The target is a DUF3368 domain-containing protein from Archaea: MIVSNSSPLMYLAKLGEIELLKKLFKKVVVPDEVYEEVVLKGKEGGFLDSLIIEKAVKDGWLQVKKVRSDADVLRFAPELDAGEVEVLCLARKIKPRPDLLLIDDASARAIAESFGFSVKGTLYVISMAFRKGLLTKNEAKEHIDKLVLVGFRISQEIYLQLIKELESA

The starting binder is a nanobody, numbered sequentially along its chain: EVQLVESGGGVVQPGGSLRLSCAASGSTVGIRTMYWYRQAAGIERELIATITSEGSTDYVDSVKGRFTISRDNSENTMYLQMNSLRAEDTGLYYCIAIALLRKQVAGYWGQGTLVTVSS

Predicted starting complex, target first:
Amino acid sequence: MIVSNSSPLMYLAKLGEIELLKKLFKKVVVPDEVYEEVVLKGKEGGFLDSLIIEKAVKDGWLQVKKVRSDADVLRFAPELDAGEVEVLCLARKIKPRPDLLLIDDASARAIAESFGFSVKGTLYVISMAFRKGLLTKNEAKEHIDKLVLVGFRISQEIYLQLIKELESA
Amino acid sequence: EVQLVESGGGVVQPGGSLRLSCAASGSTVGIRTMYWYRQAAGIERELIATITSEGSTDYVDSVKGRFTISRDNSENTMYLQMNSLRAEDTGLYYCIAIALLRKQVAGYWGQGTLVTVSS
Repeated sequence: MIVSNSSPLMYLAKLGEIELLKKLFKKVVVPDEVYEEVVLKGKEGGFLDSLIIEKAVKDGWLQVKKVRSDADVLRFAPELDAGEVEVLCLARKIKPRPDLLLIDDASARAIAESFGFSVKGTLYVISMAFRKGLLTKNEAKEHIDKLVLVGFRISQEIYLQLIKELESA
Repeated sequence: EVQLVESGGGVVQPGGSLRLSCAASGSTVGIRTMYWYRQAAGIERELIATITSEGSTDYVDSVKGRFTISRDNSENTMYLQMNSLRAEDTGLYYCIAIALLRKQVAGYWGQGTLVTVSS
């Protein structure tokens, strides 16, 4: 099972591909702060992606867990938002230890890696889905472009590397 | 930094043809994939056609065989030839481009050009 931050859930929902998480990882866990952000606050704003994420919770493969504070994580609070703090606090306590954390923000990923976690983002989910045959080459490329169009920031270097990897498979 | 300008929309009878153009201008390292979207009243925007910088194309089923997307990379211009138009093709047609900037990738939307298919 894996622990996810808000950003990967919201972007996969915007792509209509939230089910990729179920297919690839079977069980996804989020802390209360992430659930509040993507479901409760999203519904108040009328965002369709919040309804999609809420359904994943109701279906049971996306689970919400309570979080205890962790003093070592709290040292990084100025550099992390509240959801990222809770993701790390949860990941350090949950049993079994998560195989992967999904976090898009580069500095938050670096901090999580310093705690010994394997950390990936939304682009990795798309790439892995392609490698597993859940997406065609064209679908994966279109999803990456749609992420850019809906505000996901990608460096030119990462974008071209991803396209090259898709083309050479 | 990139501007997309669509043209070629208008009023046409069912069975008629129109050709849309989308010209990209501004500061860019290069224009990658370009798209046509359309939006009918009260409906979300729908992707209808895709063309890569290498010329590979893809279409949604509802337009296959009737619409042809093409591009001229020397002019950074994309086209949509629309044949056998139907009333359900009525809508605002948007050009989209993915552009390589110095250090990042950015997506741009045009303002749209209106296509009306009515008798």

All structures and binding effects here are computed, and only experiments could confirm them.

The binder's Y35, in CDR1, lies against D145 on a target helix and hydrogen-bonds to it. After Y35N, how well is this binder predicted to bind?

Result: Probably far less well than before. The mutant cannot be placed reliably on the target. Asparagine can form hydrogen bonds too, but it is likely too short to reach D145, and it has no ring to lay against the helix. Y35 stays.

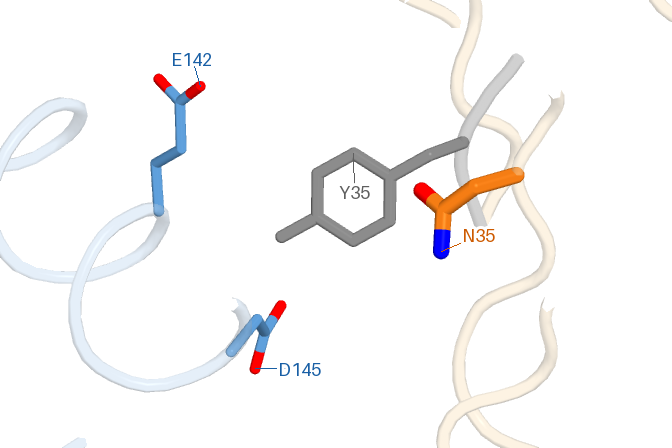
Y35N is shown near target E142 and D145, with the old side chain in gray, the new one in orange and target residues in blue. In every panel, a dashed line is a polar contact in that particular model; the text follows the consensus of the predictions, so the two can differ.

In CDR3, the binder's K103 makes a backbone-to-backbone hydrogen bond with target Q156. Is predicted binding preserved, improved or reduced following K103Y?

Result: Preserved. The tyrosine only grazes target S155 and Q156, and the backbone bond is no longer seen. This suggests that neither that bond nor the lysine's charge is essential. With no clear gain, the mutation is not kept.

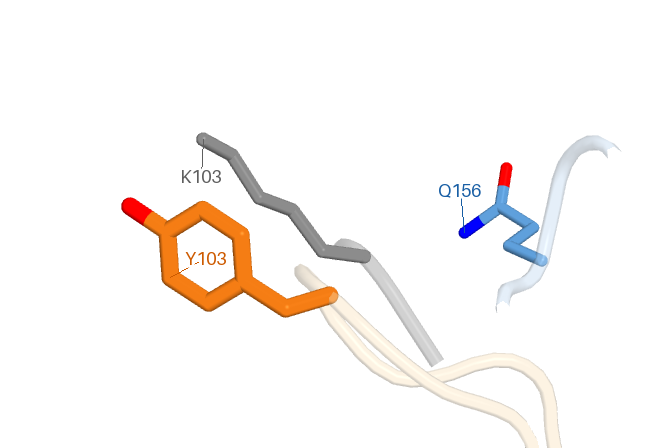
K103Y is shown beside target Q156.

The binder's I98, in CDR3, rests against target D145, L149 and Y159. Is I98R something I'd regret ordering, binding-wise?

Result: Probably; predicted binding gets much worse. No dependable bound arrangement emerges. Although arginine could in principle pair with D145, its long, charged side chain probably fits poorly against the nonpolar surfaces of L149 and Y159. The starting binder remains the best design so far.

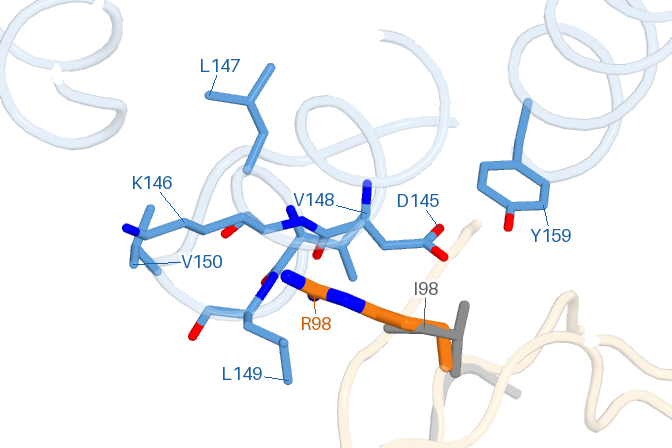
I98R is overlaid on the earlier design's pose, among target residues including D145, V148, L149 and Y159.

Further along CDR3, the binder's L100 contacts Q156, Y159 and L160 on a target helix. If the L100I mutant were made, would it lose grip on the target?

Result: No, its grip is predicted to tighten. Isoleucine still sits against Q156 and L160, though no longer against Y159, and the binder's Q104 loses a hydrogen bond to target R153. Those losses do not explain the gain. Isoleucine is similarly hydrophobic but branches closer to the backbone, which may suit the shape of the loop. L100I is carried forward.

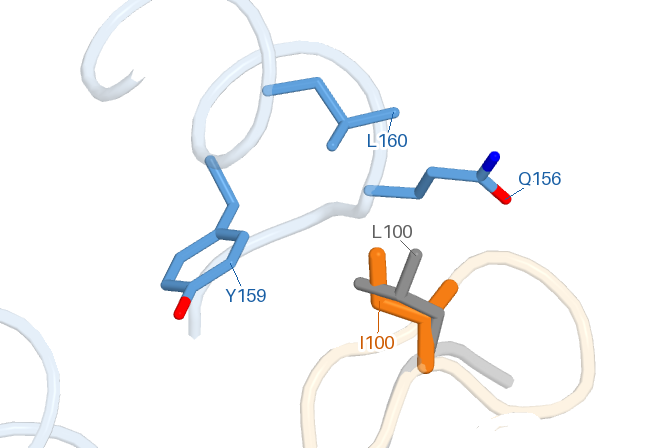
L100I is shown with target Q156, Y159 and L160.

The binder's T50, in CDR2, makes only glancing contact with target E142. If we introduced T50R, should we expect the binder to improve?

Result: No, expect a decline. The arginine lies along E142, forms a salt bridge with it and hydrogen-bonds to target N138. These contacts look favorable, but fitting a large, flexible, charged group here may cost more than they return. The mutation is dropped.

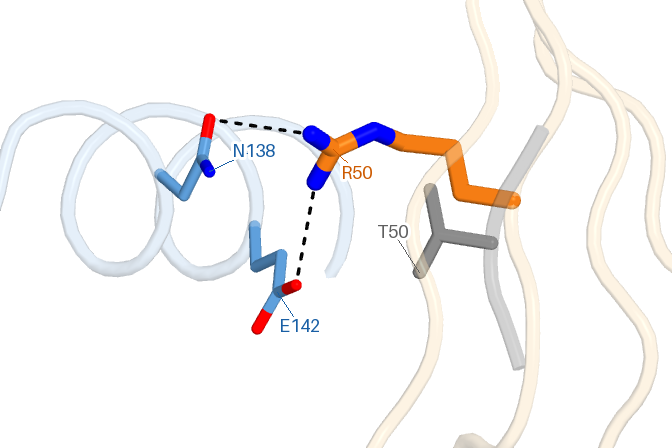
T50R is shown with target N138 and E142.

The binder's V105, in CDR3, nestles against target V148 and Y159, while its backbone hydrogen-bonds to that of I154 in a target loop. Were the binder to carry V105D, how would it fare relative to the best design so far?

Result: Likely far worse. The prediction settles on no trustworthy complex. Aspartate is close to valine in size, so the probable trouble is its charge, which would have to shed water to sit on a hydrophobic patch. V105 stays.

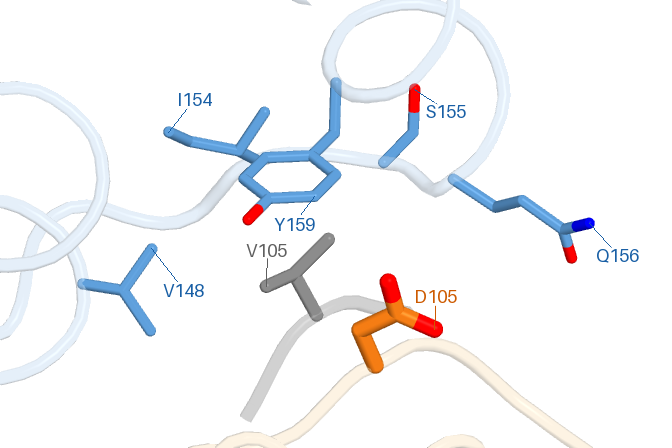
V105D is overlaid on the earlier design's pose, with target V148, I154, S155, Q156 and Y159.

In CDR2, the binder's D58 sits close to target E142, and both are negatively charged. After D58N, how well should this binder be expected to bind?

Result: Probably about as well as before. The neutral asparagine removes the pairing of like charges and just brushes target N138 and E142. Any repulsion may be mild to begin with, perhaps because water screens it. D58 is retained.

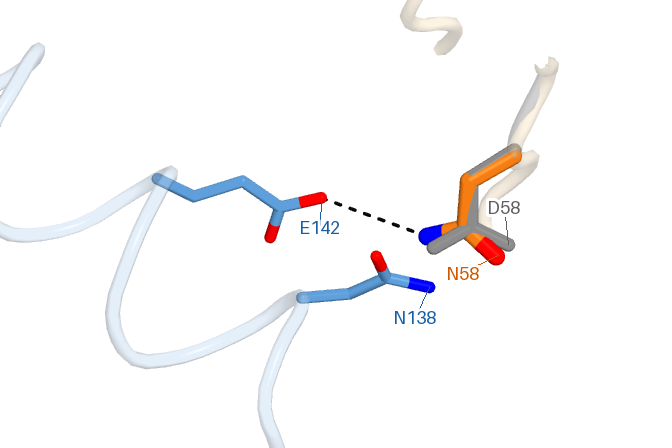
D58N is shown with target N138 and E142.

In the best design so far, the binder's I98 presses against target D145 and L149. Is computed binding preserved, improved or reduced following I98Y?

Result: Greatly reduced. The mutant has no convincing placement on the target, so its contacts cannot be read. Tyrosine offers plenty of nonpolar surface, but its rigid ring is probably too bulky for the space that isoleucine fills. I98 stays.

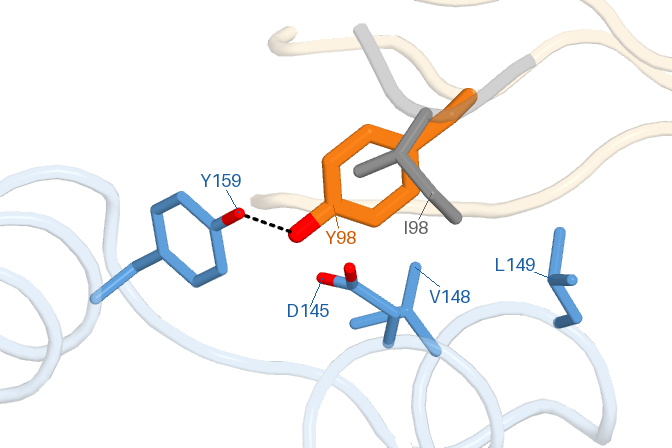
I98Y is shown with target D145, V148, L149 and Y159.

The binder's K103 meets target Q156 through a hydrogen bond between their backbones. Would I regret ordering K103L, as far as binding goes?

Result: Probably; modelled binding gets worse. Leucine keeps the backbone bond, but contacts shift elsewhere. The binder's Y35 loses its hydrogen bond and packing with target D145, and binder T33 takes up both. Binder R32 gains a hydrogen bond to target Y159, while binder L47 comes away from target E142. The binder may be settling into a less favorable position, though it is unclear why leucine would cause this. K103 stays.

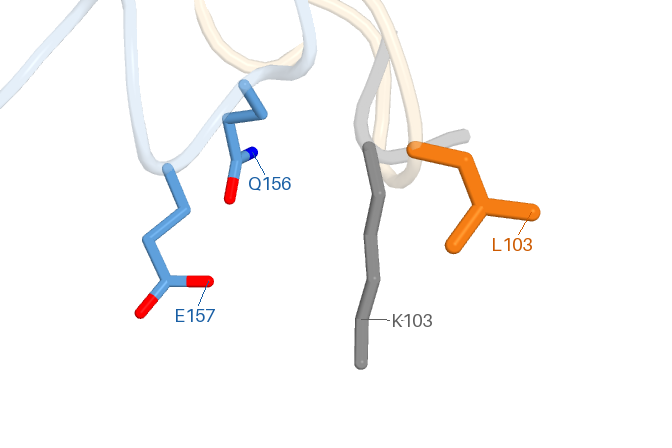
K103L is shown with target Q156 and E157.

The binder's T50 sits at the fringe of the interface, just within reach of target E142. If the T50S mutant were made, would its hold on the target loosen?

Result: No, its hold is expected to tighten. Serine touches E142 just as lightly, and the binder's D58 now rests against target N138. Removing a methyl group may let CDR2 settle closer, and a preference for small side chains would also fit the decline with arginine. T50S joins L100I in the best design so far.

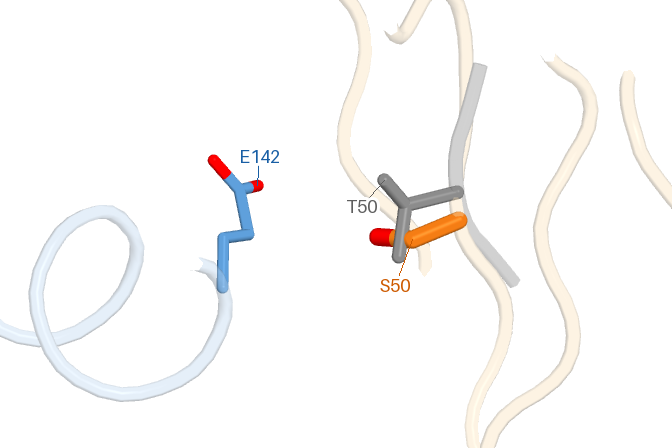
T50S is shown beside target E142.

The binder's Q104, in CDR3, skims target R153, I154, S155 and Q156. If we introduced Q104R, should we expect better binding?

Result: No, expect it to weaken. Arginine keeps faint contact with I154, S155 and Q156 but not R153, and the binder's D58 loses its packing against target N138. Repulsion from R153 might contribute, although such light contacts establish no cause. Q104 stays.

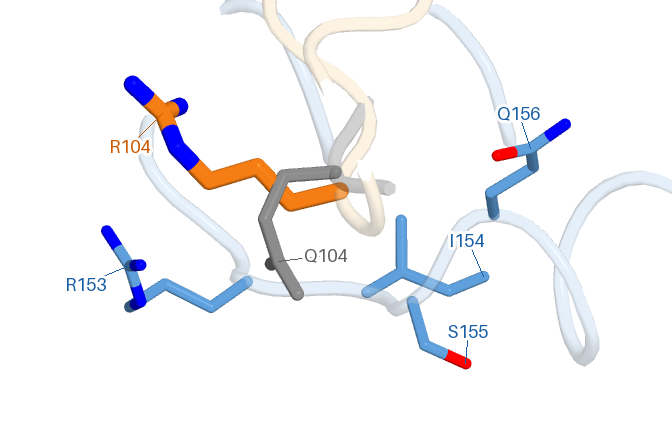
Q104R is shown with target R153, I154, S155 and Q156.

The binder's I98 still lies against target D145 and L149. Were the binder to carry I98L, how would it compare with the best design so far?

Result: Likely much worse. Even with this isomer of isoleucine, no reliable complex is predicted. Size and hydrophobicity hardly change, so the position of the branch appears to matter. Together with the arginine and tyrosine mutants, this points to a site that needs isoleucine's particular shape, and I98 is kept.

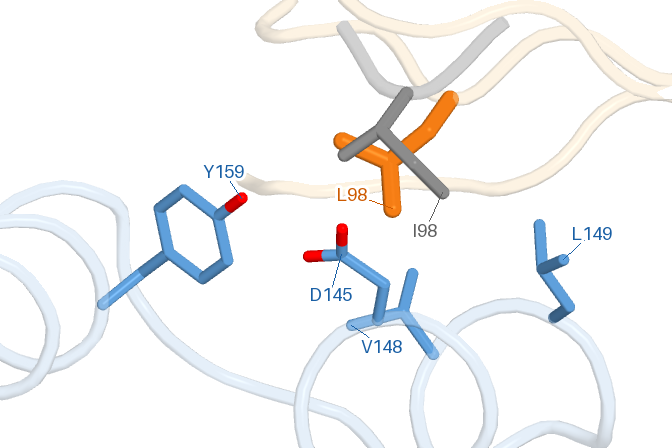
I98L is shown among target D145, V148, L149 and Y159.

The binder's A106, in CDR3, has only marginal contact with target V148. After A106V, how well is the binder predicted to bind?

Result: Probably better than before. Valine also only grazes V148, so the contacts do not account for the gain. Its branched side chain may steady the backbone next to the binder's V105. A106V is carried forward with T50S and L100I.

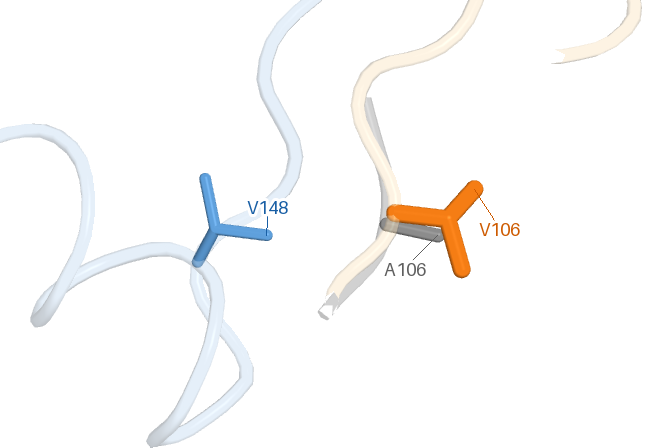
A106V is shown beside target V148.

The binder's Q104 now lightly touches target I154, S155 and Q156. Following Q104L, is predicted binding preserved, improved or reduced?

Result: Reduced. Leucine makes the same faint contacts, which leaves the decline unexplained. Since both a charged and a hydrophobic replacement fare worse, a neutral polar side chain may best suit this spot beside the target loop. Q104 is retained.

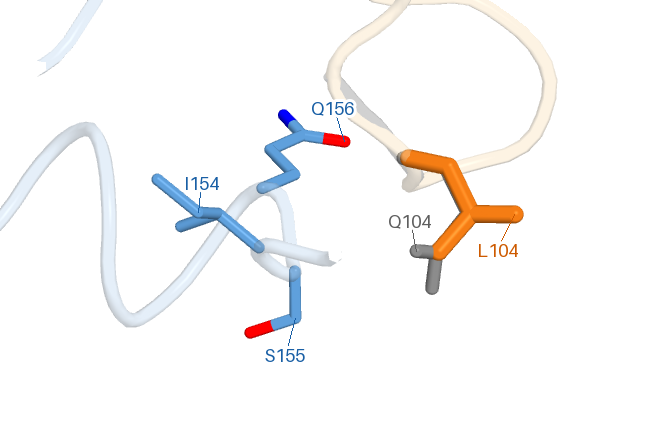
Q104L is shown with target I154, S155 and Q156.

In CDR1, the binder's R32 just reaches target Y159 and L160. Is R32Q an order I'd regret, binding-wise?

Result: Not really; predicted binding is essentially unchanged. The shorter glutamine brushes only Y159, suggesting that the arginine's length and charge add little here. The mutation is not carried forward.

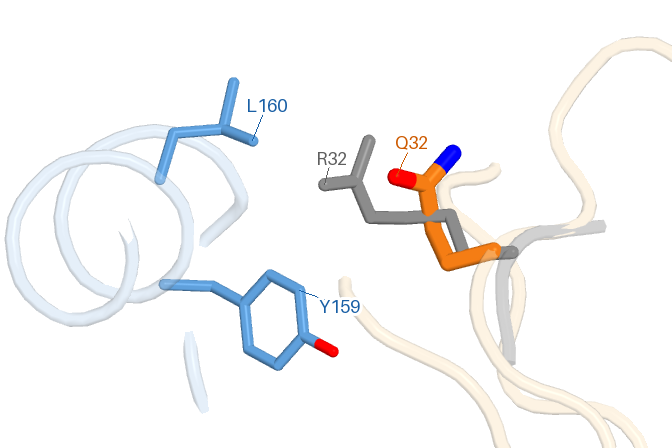
R32Q is shown with target Y159 and L160.

The backbone of the binder's K103 remains hydrogen-bonded to that of target Q156. If the K103H mutant were made, would it lose grip on the target?

Result: Yes, its grip is predicted to loosen. Histidine keeps the backbone bond and adds another hydrogen bond to Q156, so the contacts give no reason for the loss. With tyrosine tolerated but leucine and histidine worse, no simple rule of charge or size fits this position. K103 stays.

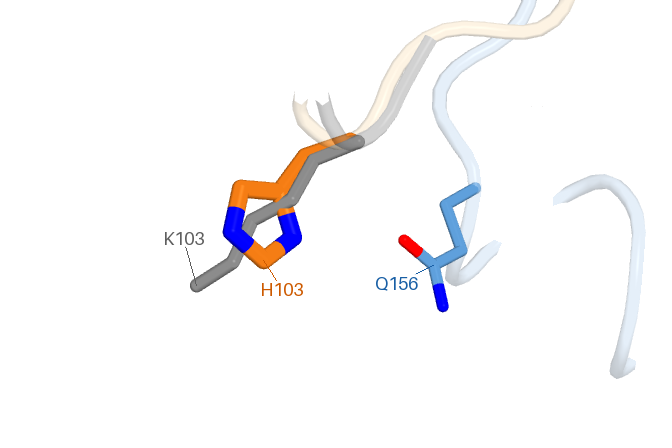
K103H is shown beside target Q156.

The best design overall carries T50S, L100I and A106V. It is predicted to bind far better than the starting binder, and its interface is modelled with confidence.

Its sequence is: EVQLVESGGGVVQPGGSLRLSCAASGSTVGIRTMYWYRQAAGIERELIASITSEGSTDYVDSVKGRFTISRDNSENTMYLQMNSLRAEDTGLYYCIAIAILRKQVVGYWGQGTLVTVSS

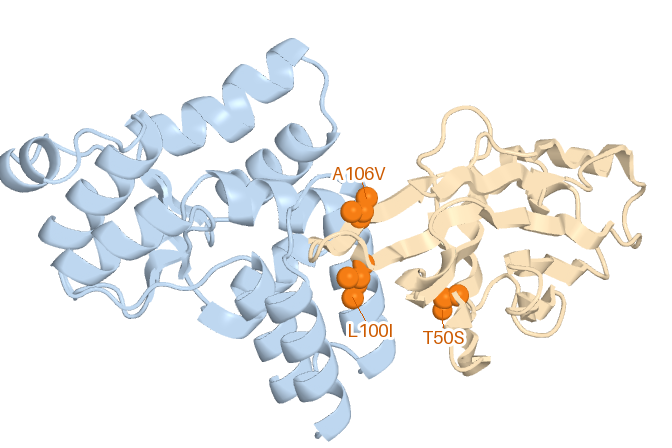
The whole final complex is shown with the target in pale blue, the binder in pale orange and the side chains from T50S, L100I and A106V as orange spheres.

The predictions favor a binder that covers this target's mostly helical site with closely fitted hydrophobic side chains, chiefly from CDR3. Binder I98 lies on target D145 and L149, and binder V105 lies on target V148, I154 and Y159 while pairing its backbone with I154. In CDR1, Y35 supplies both packing and a hydrogen bond to target D145. These positions appear to carry the interface, since every replacement tried at them causes a large predicted loss. Binder I96 and W109 also cover target L149, and framework residues E44 and L47 meet target L48 and E142 respectively, though none of these is tested by mutation.

Around that core, the predictions favor β-branched side chains at binder positions 100 and 106 (isoleucine and valine), a small serine at 50 and glutamine at 104. Lysine or tyrosine serves at 103, and positions 32 and 58 tolerate the neutral amides tried. The predictions argue against shortening Y35 to asparagine, putting aspartate at 105 or reshaping I98, even to leucine. They also disfavor arginine or leucine at 104, leucine or histidine at 103, and arginine at 50, even where these add a hydrogen bond or salt bridge to the target.